The target was a SnoaL-like domain-containing protein from Chloroflexota.

Target sequence: MDDQSPEAIVRAFVDHVNGGNLAGIASLLSDDIVFIDASGNVHRRDKSFMAGYLAQFPEYRIHVHGILLSGNGVAIIGQTTGSHVSPQVEANETIVWAAEVRDGLIAEWRIYAESE

Starting binder sequence: QQLRRRRRNFTFEGTVEDGFYGSEKLVQLLQQFFQLIQEFEELEEEIEEEEDEEEAEEELEEVRERRQRLLRKRLRKIRKYVRKIKRRARRQQ

Backbone model:
């Protein structure tokens, strides 16, 4: 797998999140990063957003079940544990993430979830 | 001007994890999910270009509520299919 491919970048980002590697997370984010949560709230140009979330939820883990590719877009199907959502909801919910990769960096990280 | 079309023609190119082997149905469900998102984004973009900002805001609110309902419905369908695949994989182990 090409280390600069959108899939490789997204997998590395997820590995950093799961490993609590805050420097690794920041190193993969574009200065123009847009985070969009499941309620549709938009957080622009905040490279520390995920680090702040992990500070509140240090057991947060993304469990990847599948990855689909479309050009610079990456769709992830999976589940979470340790998030702000109750464990009962997490266990019964499938999450879809959509990432956009530009110039080897994540420029958008968007969550689609039934809860919220 | 005609709405720009940005089609996401997803292919399943990643590794299979947790027993998701060759699932054409899952690819189809995700393609339909993101196609729906693209159609709403194009519609919302067109509405945002309307001259009457108050009318555009009212239309956007209605469209976004409909989008949320339809996307949630699609996510439930994806969830049910993923659970089906996981149960099948566990029984075969």
């Amino acid at each position: 797998m090409d280390d600069q491919s959108p899939e490789a970048i997204v997998r590395a980002f997820v590995d950093h999140v799961n490993g609590g590697n805050l420097a690794g997370i920041a190193s993969l984010l574009s200065d123009d990063i847009v985070f969009i949560d499941a309620s549709g709230n938009v957080h622009r140009r905040d490279k520390s957003f995920m680090a702040g979330y992990l500070a509140q939820f240090p057991e947060y883990r993304i469990h990847v079940h599948g990855i689909l590719l479309s050009g610079n877009g990456v769709a992830i199907i999976g589940q979470t544990t340790g998030s702000h959502v109750s464990p009962q909801v997490e266990a019964n919910e499938t999450i879809v993430w959509a990432a956009e990769v530009r110039d080897g960096l994540i420029a958008e990280w968007r969550i689609y979830a039934e809860s919220e | 001007q005609q709405l720009r079309r940005r089609r996401r023609n997803f292919t399943f190119e990643g590794t299979v994890e947790d027993g998701f082997y060759g699932s054409e149905k899952l690819v189809q469900l995700l393609q339909q999910f993101f196609q729906l998102i693209q159609e709403f984004e194009e519609l919302e973009e067109e509405i945002e270009e309307e001259e009457d900002e108050e009318e555009a805001e009212e239309e956007l609110e209605e469209v976004r509520e409909r989008r949320q309902r339809l996307l949630r419905k699609r996510l439930r369908k994806i969830r049910k299919y993923v659970r089906k695949i996981k149960r099948r994989a566990r029984r075969q182990q």

All structures and outcomes here are computed predictions rather than measurements, and real binding may differ.

## Round 1: Two phenylalanines

Phe10→Ile + Phe34→Tyr decreased predicted affinity relative to the starting design, which remained the baseline. Binder position 10 traded the target's Ser70 and Ala75 for Leu68. Tyr34 kept target Ala75 and reached Ser70, but lost Val96 and Ala98. Its added hydroxyl may suit this largely nonpolar patch poorly, though either replacement could be responsible.

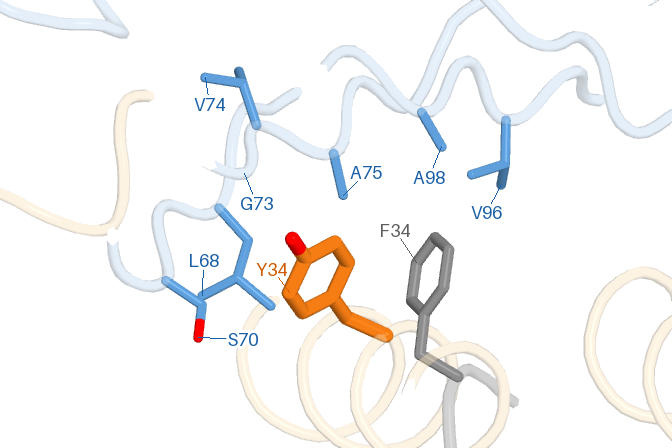
Phe34→Tyr, with the old side chain in gray, the new one in orange, and target residues including Ser70, Ala75 and Val96 in blue. The close-ups each come from a single predicted structure, whose polar contacts are dashed; the text goes by what most predictions agree on, which may be fewer bonds.

## Round 2: Loops and the third helix

Phe10→Tyr + Glu17→Leu + Leu75→His was disfavored by the calculation. Tyr10 only grazed target Ser70, and uncharged Leu17 could not keep the salt bridge to target Arg11. His75 retained leucine's packing partners and added a hydrogen bond to the backbone of target Thr94, which apparently did not make up for the losses.

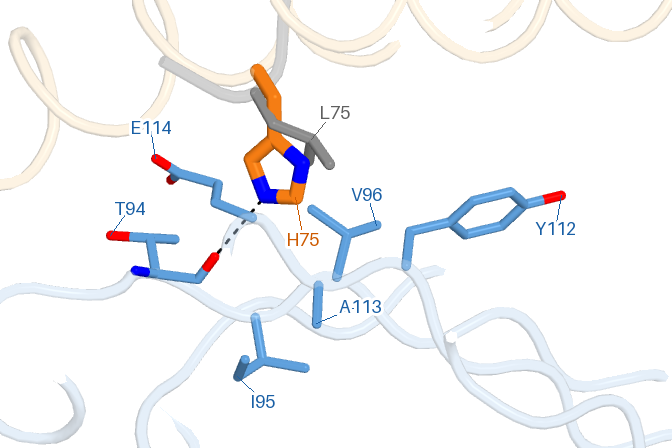
Leu75→His beside target Thr94, Val96 and Tyr112.

## Round 3: Adding polar groups

With Gly14→Gln + Phe33→Asn + Leu75→Tyr, predicted affinity was far lower. The binder could not be placed reliably, leaving only the old contacts to interpret. Its Phe33 and Leu75 had both rested against target Val96 and Tyr112, so introducing polar groups may have disrupted a shared hydrophobic patch.

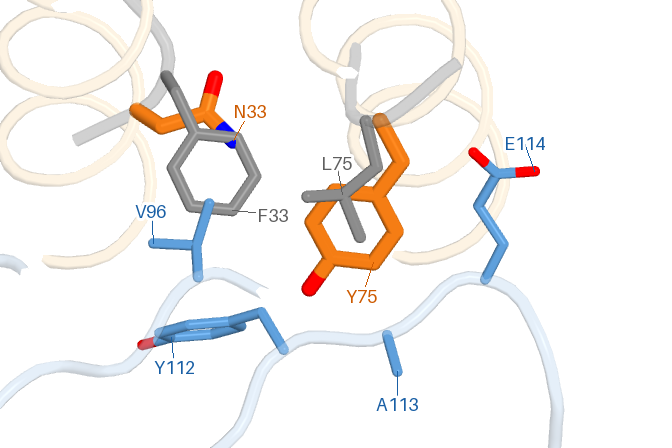
Leu75→Tyr + Phe33→Asn laid onto the earlier design's pose, near target Val96 and Tyr112.

## Round 4: Charges on the second helix

Ile37→Glu + Gln38→Leu + Glu41→Arg increased predicted affinity and became the baseline. Ile37 had simply leaned on target Tyr112. Glu37 kept that packing, hydrogen-bonded to the tyrosine and formed a salt bridge with target Arg110.

Reversing the charge at binder position 41 swapped a salt bridge with target Arg110 for one with Glu108, although it left like charges close together. Position 38 had no persistent contact before or after. A better match to this charged region plausibly helped, but no replacement was tested alone.

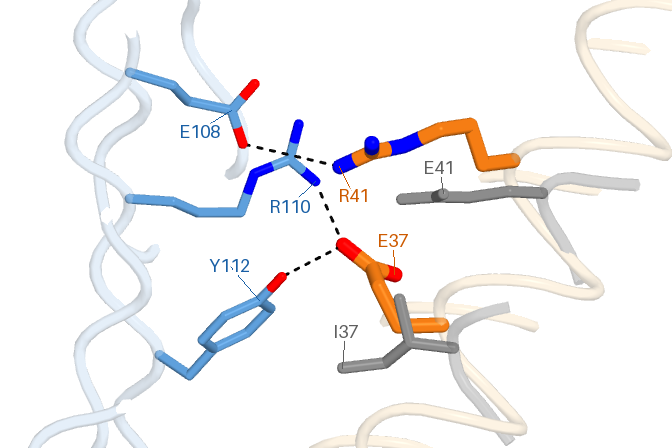
Ile37→Glu + Glu41→Arg with target Glu108, Arg110 and Tyr112.

## Round 5: Positions 2 and 75

The calculation favored Gln2→Arg + Leu75→Phe, and both replacements joined the baseline. Binder residue 2 made no lasting contact in either form, making Phe75 the likelier contributor. Its broad ring kept target Val96, Tyr112 and Ala113, and traded Glu114 for Thr94 and Ile95. The binder also shifted, moving its Phe34 from target Val96 and Ala98 toward Leu68 and Gly73.

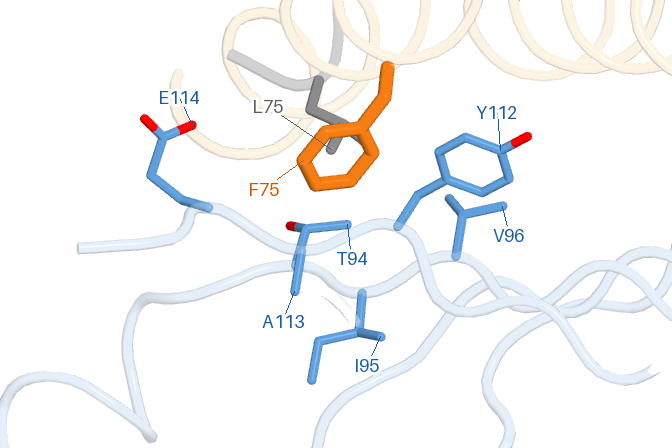
Leu75→Phe among target Thr94, Ile95, Val96 and Tyr112.

## Round 6: Strand, loop and helix

Gly14→Leu + Asp18→Glu + Arg64→Glu was predicted to be strongly deleterious. Leu14 reached target Leu68, Glu18 lost the contact with target His65, and Glu64 removed a likely repulsion from target Arg44. The binder moved, and its Phe33 came off target Val96. Accommodating leucine in place of tiny glycine may have disturbed packing elsewhere.

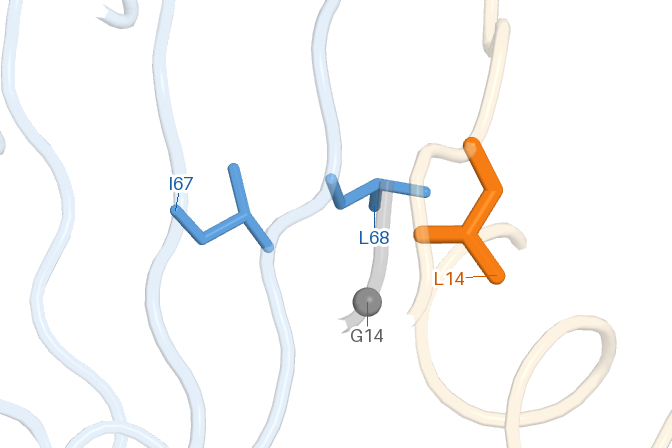
Gly14→Leu near target Ile67 and Leu68, with the old binder laid onto the new pose.

## Round 7: Removing aromatic rings

Phe10→Met + Phe12→Val + Phe34→Leu was predicted to be neutral, so the baseline stood. Met10 only brushed target Ser70, and Val12 kept target Leu68 while losing Gly66 and Ile67. Leu34 held all of phenylalanine's partners and added target Leu69 and Ser70, suggesting that this position did not require a ring.

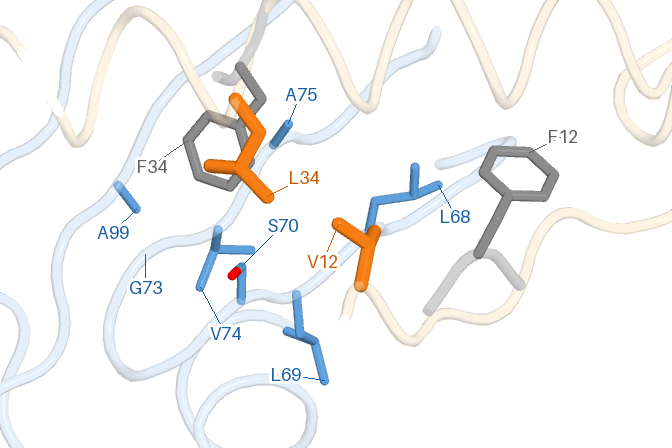
Phe34→Leu + Phe12→Val with target Leu68, Leu69, Ser70 and Ala75.

## Round 8: Hydroxyls and an amide

After Phe33→Tyr + Glu37→Gln + Phe75→Tyr, predicted affinity decreased sharply. No dependable binding arrangement emerged. The original residues had all touched target Tyr112, and the replacements added hydroxyls there while removing the charge that paired with target Arg110. Burying a hydroxyl without a partner is costly, which offers one possible explanation.

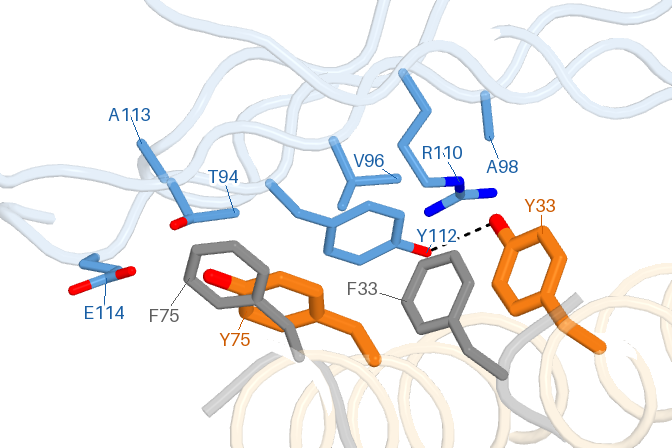
Phe75→Tyr + Phe33→Tyr around target Val96, Arg110 and Tyr112.

## Round 9: Leucine and methionine

Phe10→Leu + Phe75→Met was predicted to be very damaging. Leu10 lost hold of target Leu68 and Ser70. Met75 still met target Val96 and Tyr112, but no longer Thr94, Ile95 or Ala113, and the binder's Arg79 and Arg83 lost their salt bridges to target Glu93. Flexible methionine may have anchored this helix less firmly.

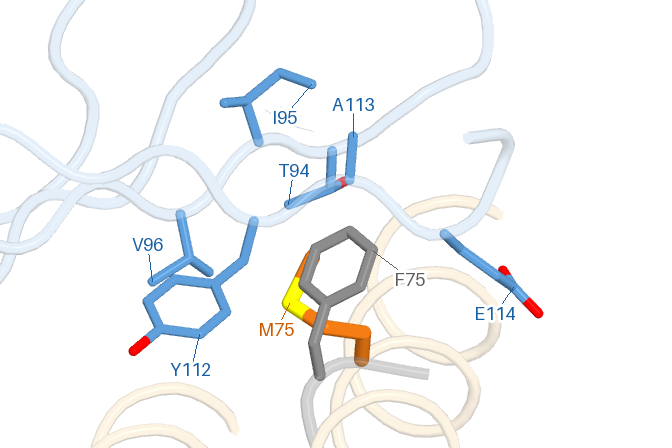
Phe75→Met beside target Thr94, Val96, Tyr112 and Ala113.

## Round 10: Short polar side chains

Glu13→Asp + Gln68→Asn + Leu71→Asn gave much lower predicted affinity, and the binder's placement became uncertain. In the baseline, Glu13 had paired backbones with target Ile67 and formed a salt bridge with Arg11. Binder Gln68 had hydrogen-bonded to target Arg110, and binder Leu71 had touched target Tyr112. Shorter reach and lost hydrophobic packing could both have mattered.

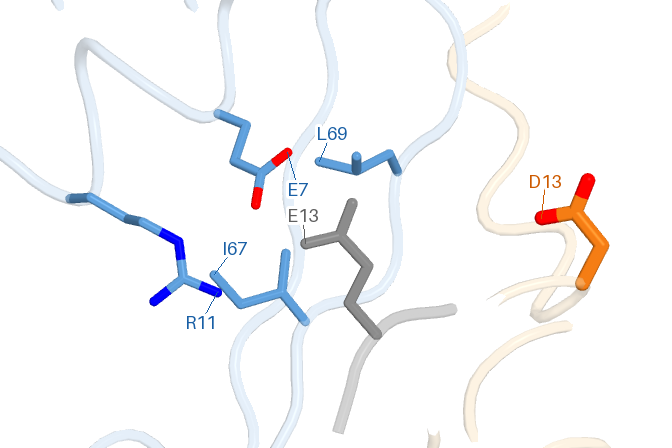
Glu13→Asp laid onto the earlier design's pose, with target Glu7, Arg11, Ile67 and Leu69.

## Round 11: Smaller nonpolar side chains

Leu71→Ala + Phe75→Val was heavily disfavored by the calculation. Both new residues still touched target Tyr112, but Val75 lost target Thr94, Ile95 and Ala113. The salt bridge from binder Glu37 to target Arg110 also disappeared. Shrinking neighbors on one helix face probably left this region underfilled.

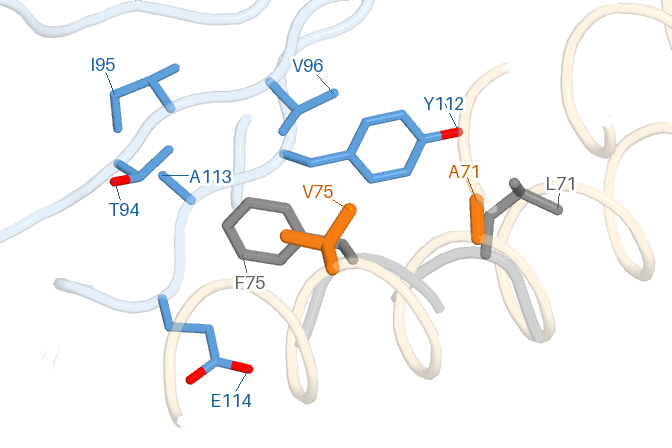
Phe75→Val + Leu71→Ala facing target Val96, Tyr112 and Ala113.

## Round 12: Proline and isoleucine

Asp18→Pro + Phe34→Ile was predicted to be tolerated, with too little change to replace the baseline. Pro18 gave up target His65, while Ile34 kept target Ala75 and settled against Leu69 and Ser70. Binder Glu37 lost its salt bridge to target Arg110 here too, so that pairing did not appear indispensable.

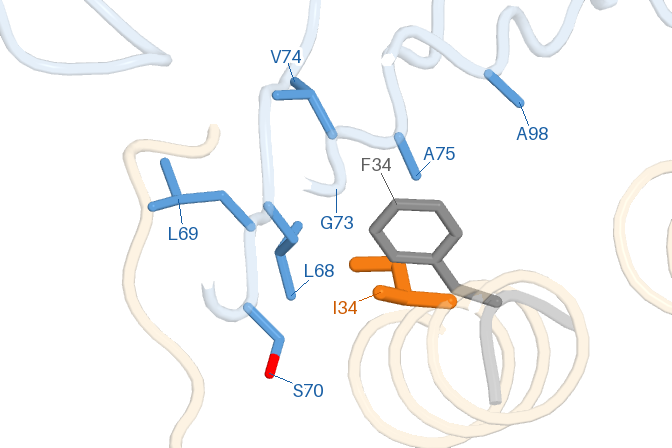
Phe34→Ile near target Leu69, Ser70 and Ala75.

## Round 13: Along the third helix

Arg72→Leu + Phe75→Ile + Arg79→Lys left predicted affinity about the same and was not kept. Ile75 touched only target Val96 and Tyr112. Leu72 exchanged a hydrogen bond to the backbone of target Ala38 for packing against Tyr112 and Ala113, perhaps compensating for the missing ring. Lys79 preserved the salt bridge to target Glu93.

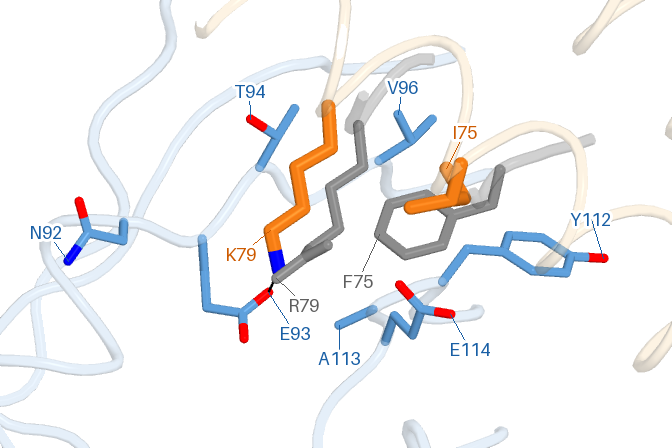
Phe75→Ile + Arg79→Lys with target Glu93, Thr94, Val96 and Tyr112.

## Round 14: Positions 34, 71 and 86

The prediction for Phe34→Ile + Leu71→Met + Lys86→Ser was neutral, leaving the baseline in place. Ile34 covered much the same patch as phenylalanine, swapping target Leu68 for Ser70. Met71 maintained nonpolar contact with target Tyr112, and Ser86 gave up only a glancing touch on target Gln79.

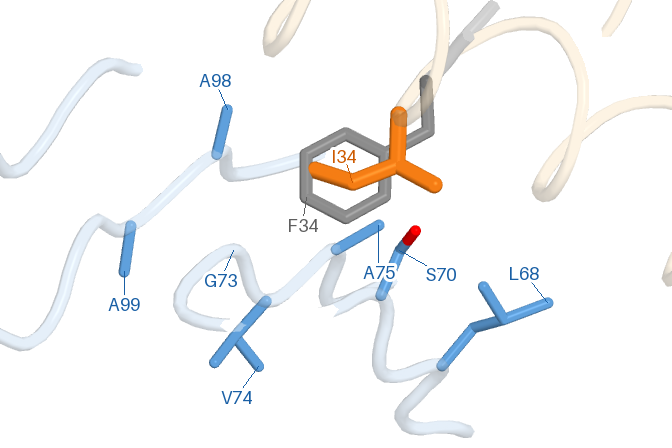
Phe34→Ile beside target Ser70, Gly73, Val74 and Ala75.

## Round 15: Leucines and a lysine

Phe34→Leu + Arg67→Lys + Phe75→Leu hardly changed predicted affinity and was not carried forward. Leu34 lay against target Leu68, Leu69 and Ala75, Lys67 lost arginine's salt bridge to target Glu108, and Leu75 lost target Thr94 and Ile95. The contacts did not clearly explain why returning to leucine at 75 cost so little, given round 5.

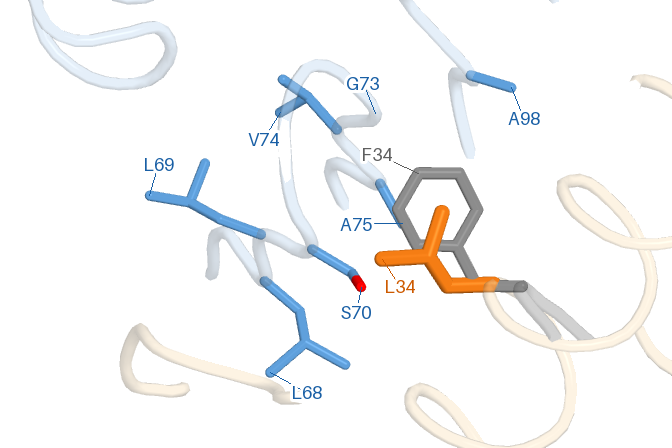
Phe34→Leu with target Leu68, Leu69 and Ala75.

## Round 16: Positions 31, 37 and 64

For Gln31→His + Glu37→Leu + Arg64→Leu, the decrease in predicted affinity was large. The modelled complex was too uncertain to read. Leucine could not reproduce binder Glu37's polar bonds to target Arg110 and Tyr112, a plausible cause, although replacing Gln31 may also have upset packing against target Leu68.

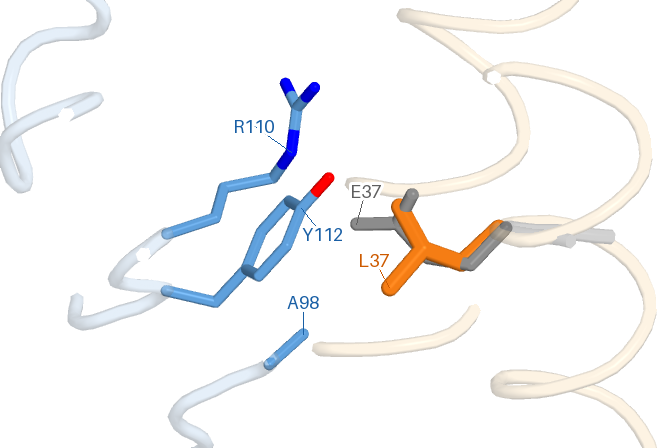
Glu37→Leu near target Ala98, Arg110 and Tyr112.

## Round 17: Positions 26, 37 and 72

Leu26→Phe + Glu37→Lys + Arg72→Leu was predicted to be severely deleterious, again without a trustworthy placement. Lys37 would bring a positive charge near target Arg110, and Phe26 would add bulk where leucine had skimmed target Ile77. Leu72 had been tolerated in round 13, making the other replacements likelier causes.

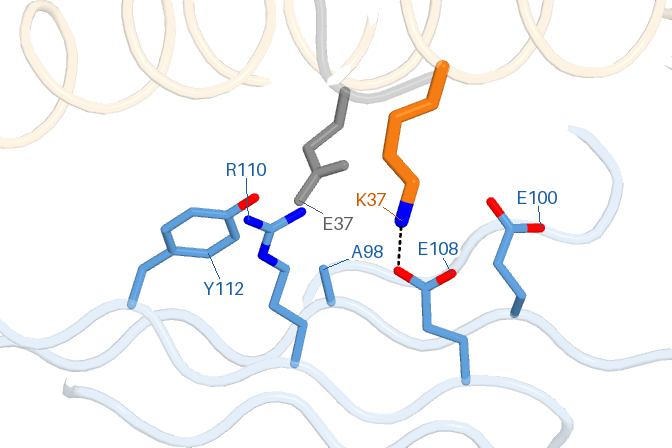
Glu37→Lys among target Glu100, Glu108, Arg110 and Tyr112.

## Round 18: The binder's strand

With Gly14→Val + Thr15→Val + Val16→Ile, predicted affinity was higher, and this became the baseline. Gly14 had only brushed target His65 and Gly66, whereas Val14 packed against target Leu68. Position 15 moved its backbone pairing from target His65 to Ile67, and Ile16 lightly touched His65. Binder Glu17 regained its salt bridge to target Arg11.

Valine branches next to the backbone and favors strands, which may explain why this variant fared differently from those with glutamine or leucine at 14. Its effect was not isolated.

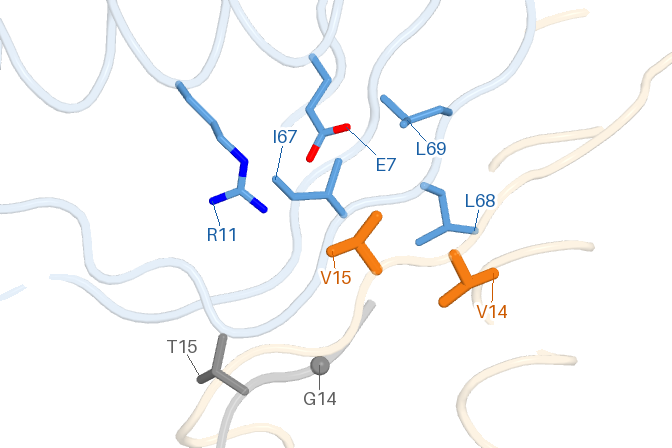
Thr15→Val + Gly14→Val beside target Ile67, Leu68 and Leu69, with the old binder laid onto the new pose.

## Round 19: Glutamine and tryptophan

Leu38→Gln + Val82→Trp was strongly disfavored by the calculation. Both positions had made only faint contact. Gln38 now hydrogen-bonded to the backbone of target Ser70, and Trp82 covered target His65, Ile77 and Thr94. However, binder Glu37 lost target Ala98, and binder Arg41 lost its hydrogen bond to target Asn72. These changes did not readily explain so large a drop.

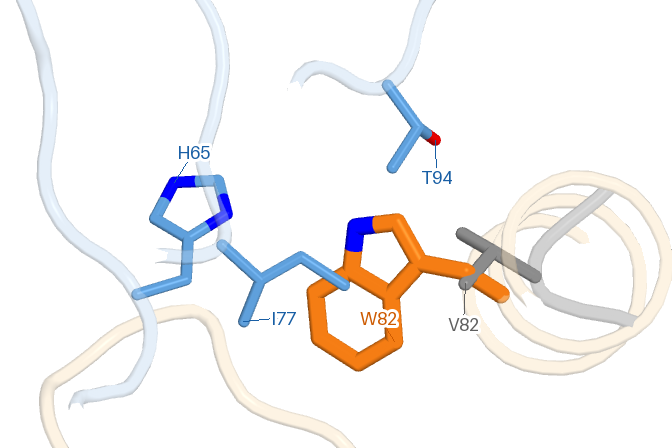
Val82→Trp with target His65, Ile77 and Thr94.

## What the predictions favor

The best design came from round 18 and carried the replacements from rounds 4, 5 and 18. Its predicted affinity was far higher than the starting design's, and its interface was modelled with confidence.

Final binder sequence: QRLRRRRRNFTFEVVIEDGFYGSEKLVQLLQQFFQLELEFRELEEEIEEEEDEEEAEEELEEVRERRQRLLRKRFRKIRKYVRKIKRRARRQQ

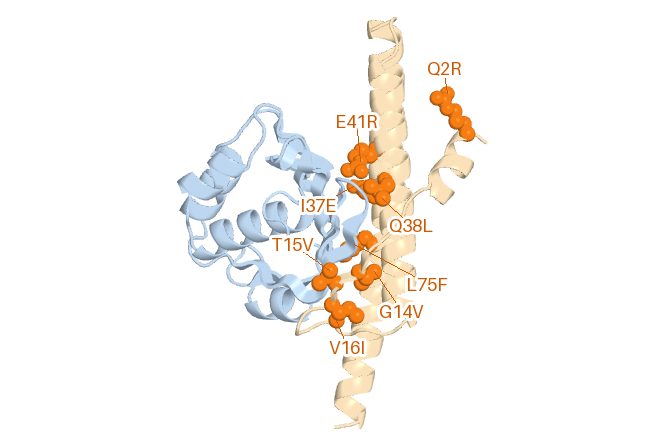
The final complex, with the target in pale blue, the binder in pale orange and side chains that differ from the start as orange spheres.

Because replacements always came in groups, preferences at single positions remain inferences. The predictions favor a binder strand that pairs with the target backbone at His65, Ile67 and Leu69, with valine or isoleucine at binder positions 14 to 16 and Glu17 facing target Arg11.

They also favor hydrophobic cover for the target's sheet. Binder Phe33, Leu71 and Phe75 gathered around target Tyr112. Phenylalanine is the best-supported choice at 75, with leucine and isoleucine tolerated in some combinations. Binder position 34, beside target Ala75, accepted phenylalanine, leucine or isoleucine. Around this core, the calculation prefers complementary polar groups: binder Glu37 toward target Arg110 and Tyr112, and a positive side chain at 79 toward target Glu93.

The choices to avoid, as far as the predictions go, are polar groups at binder positions 33, 34, 71 and 75, methionine at 75, shrinking 71 and 75 together, and neutralizing or reversing Glu37. Longer side chains at 14 and tryptophan at 82 also appeared only in disfavored designs, even when they added contacts.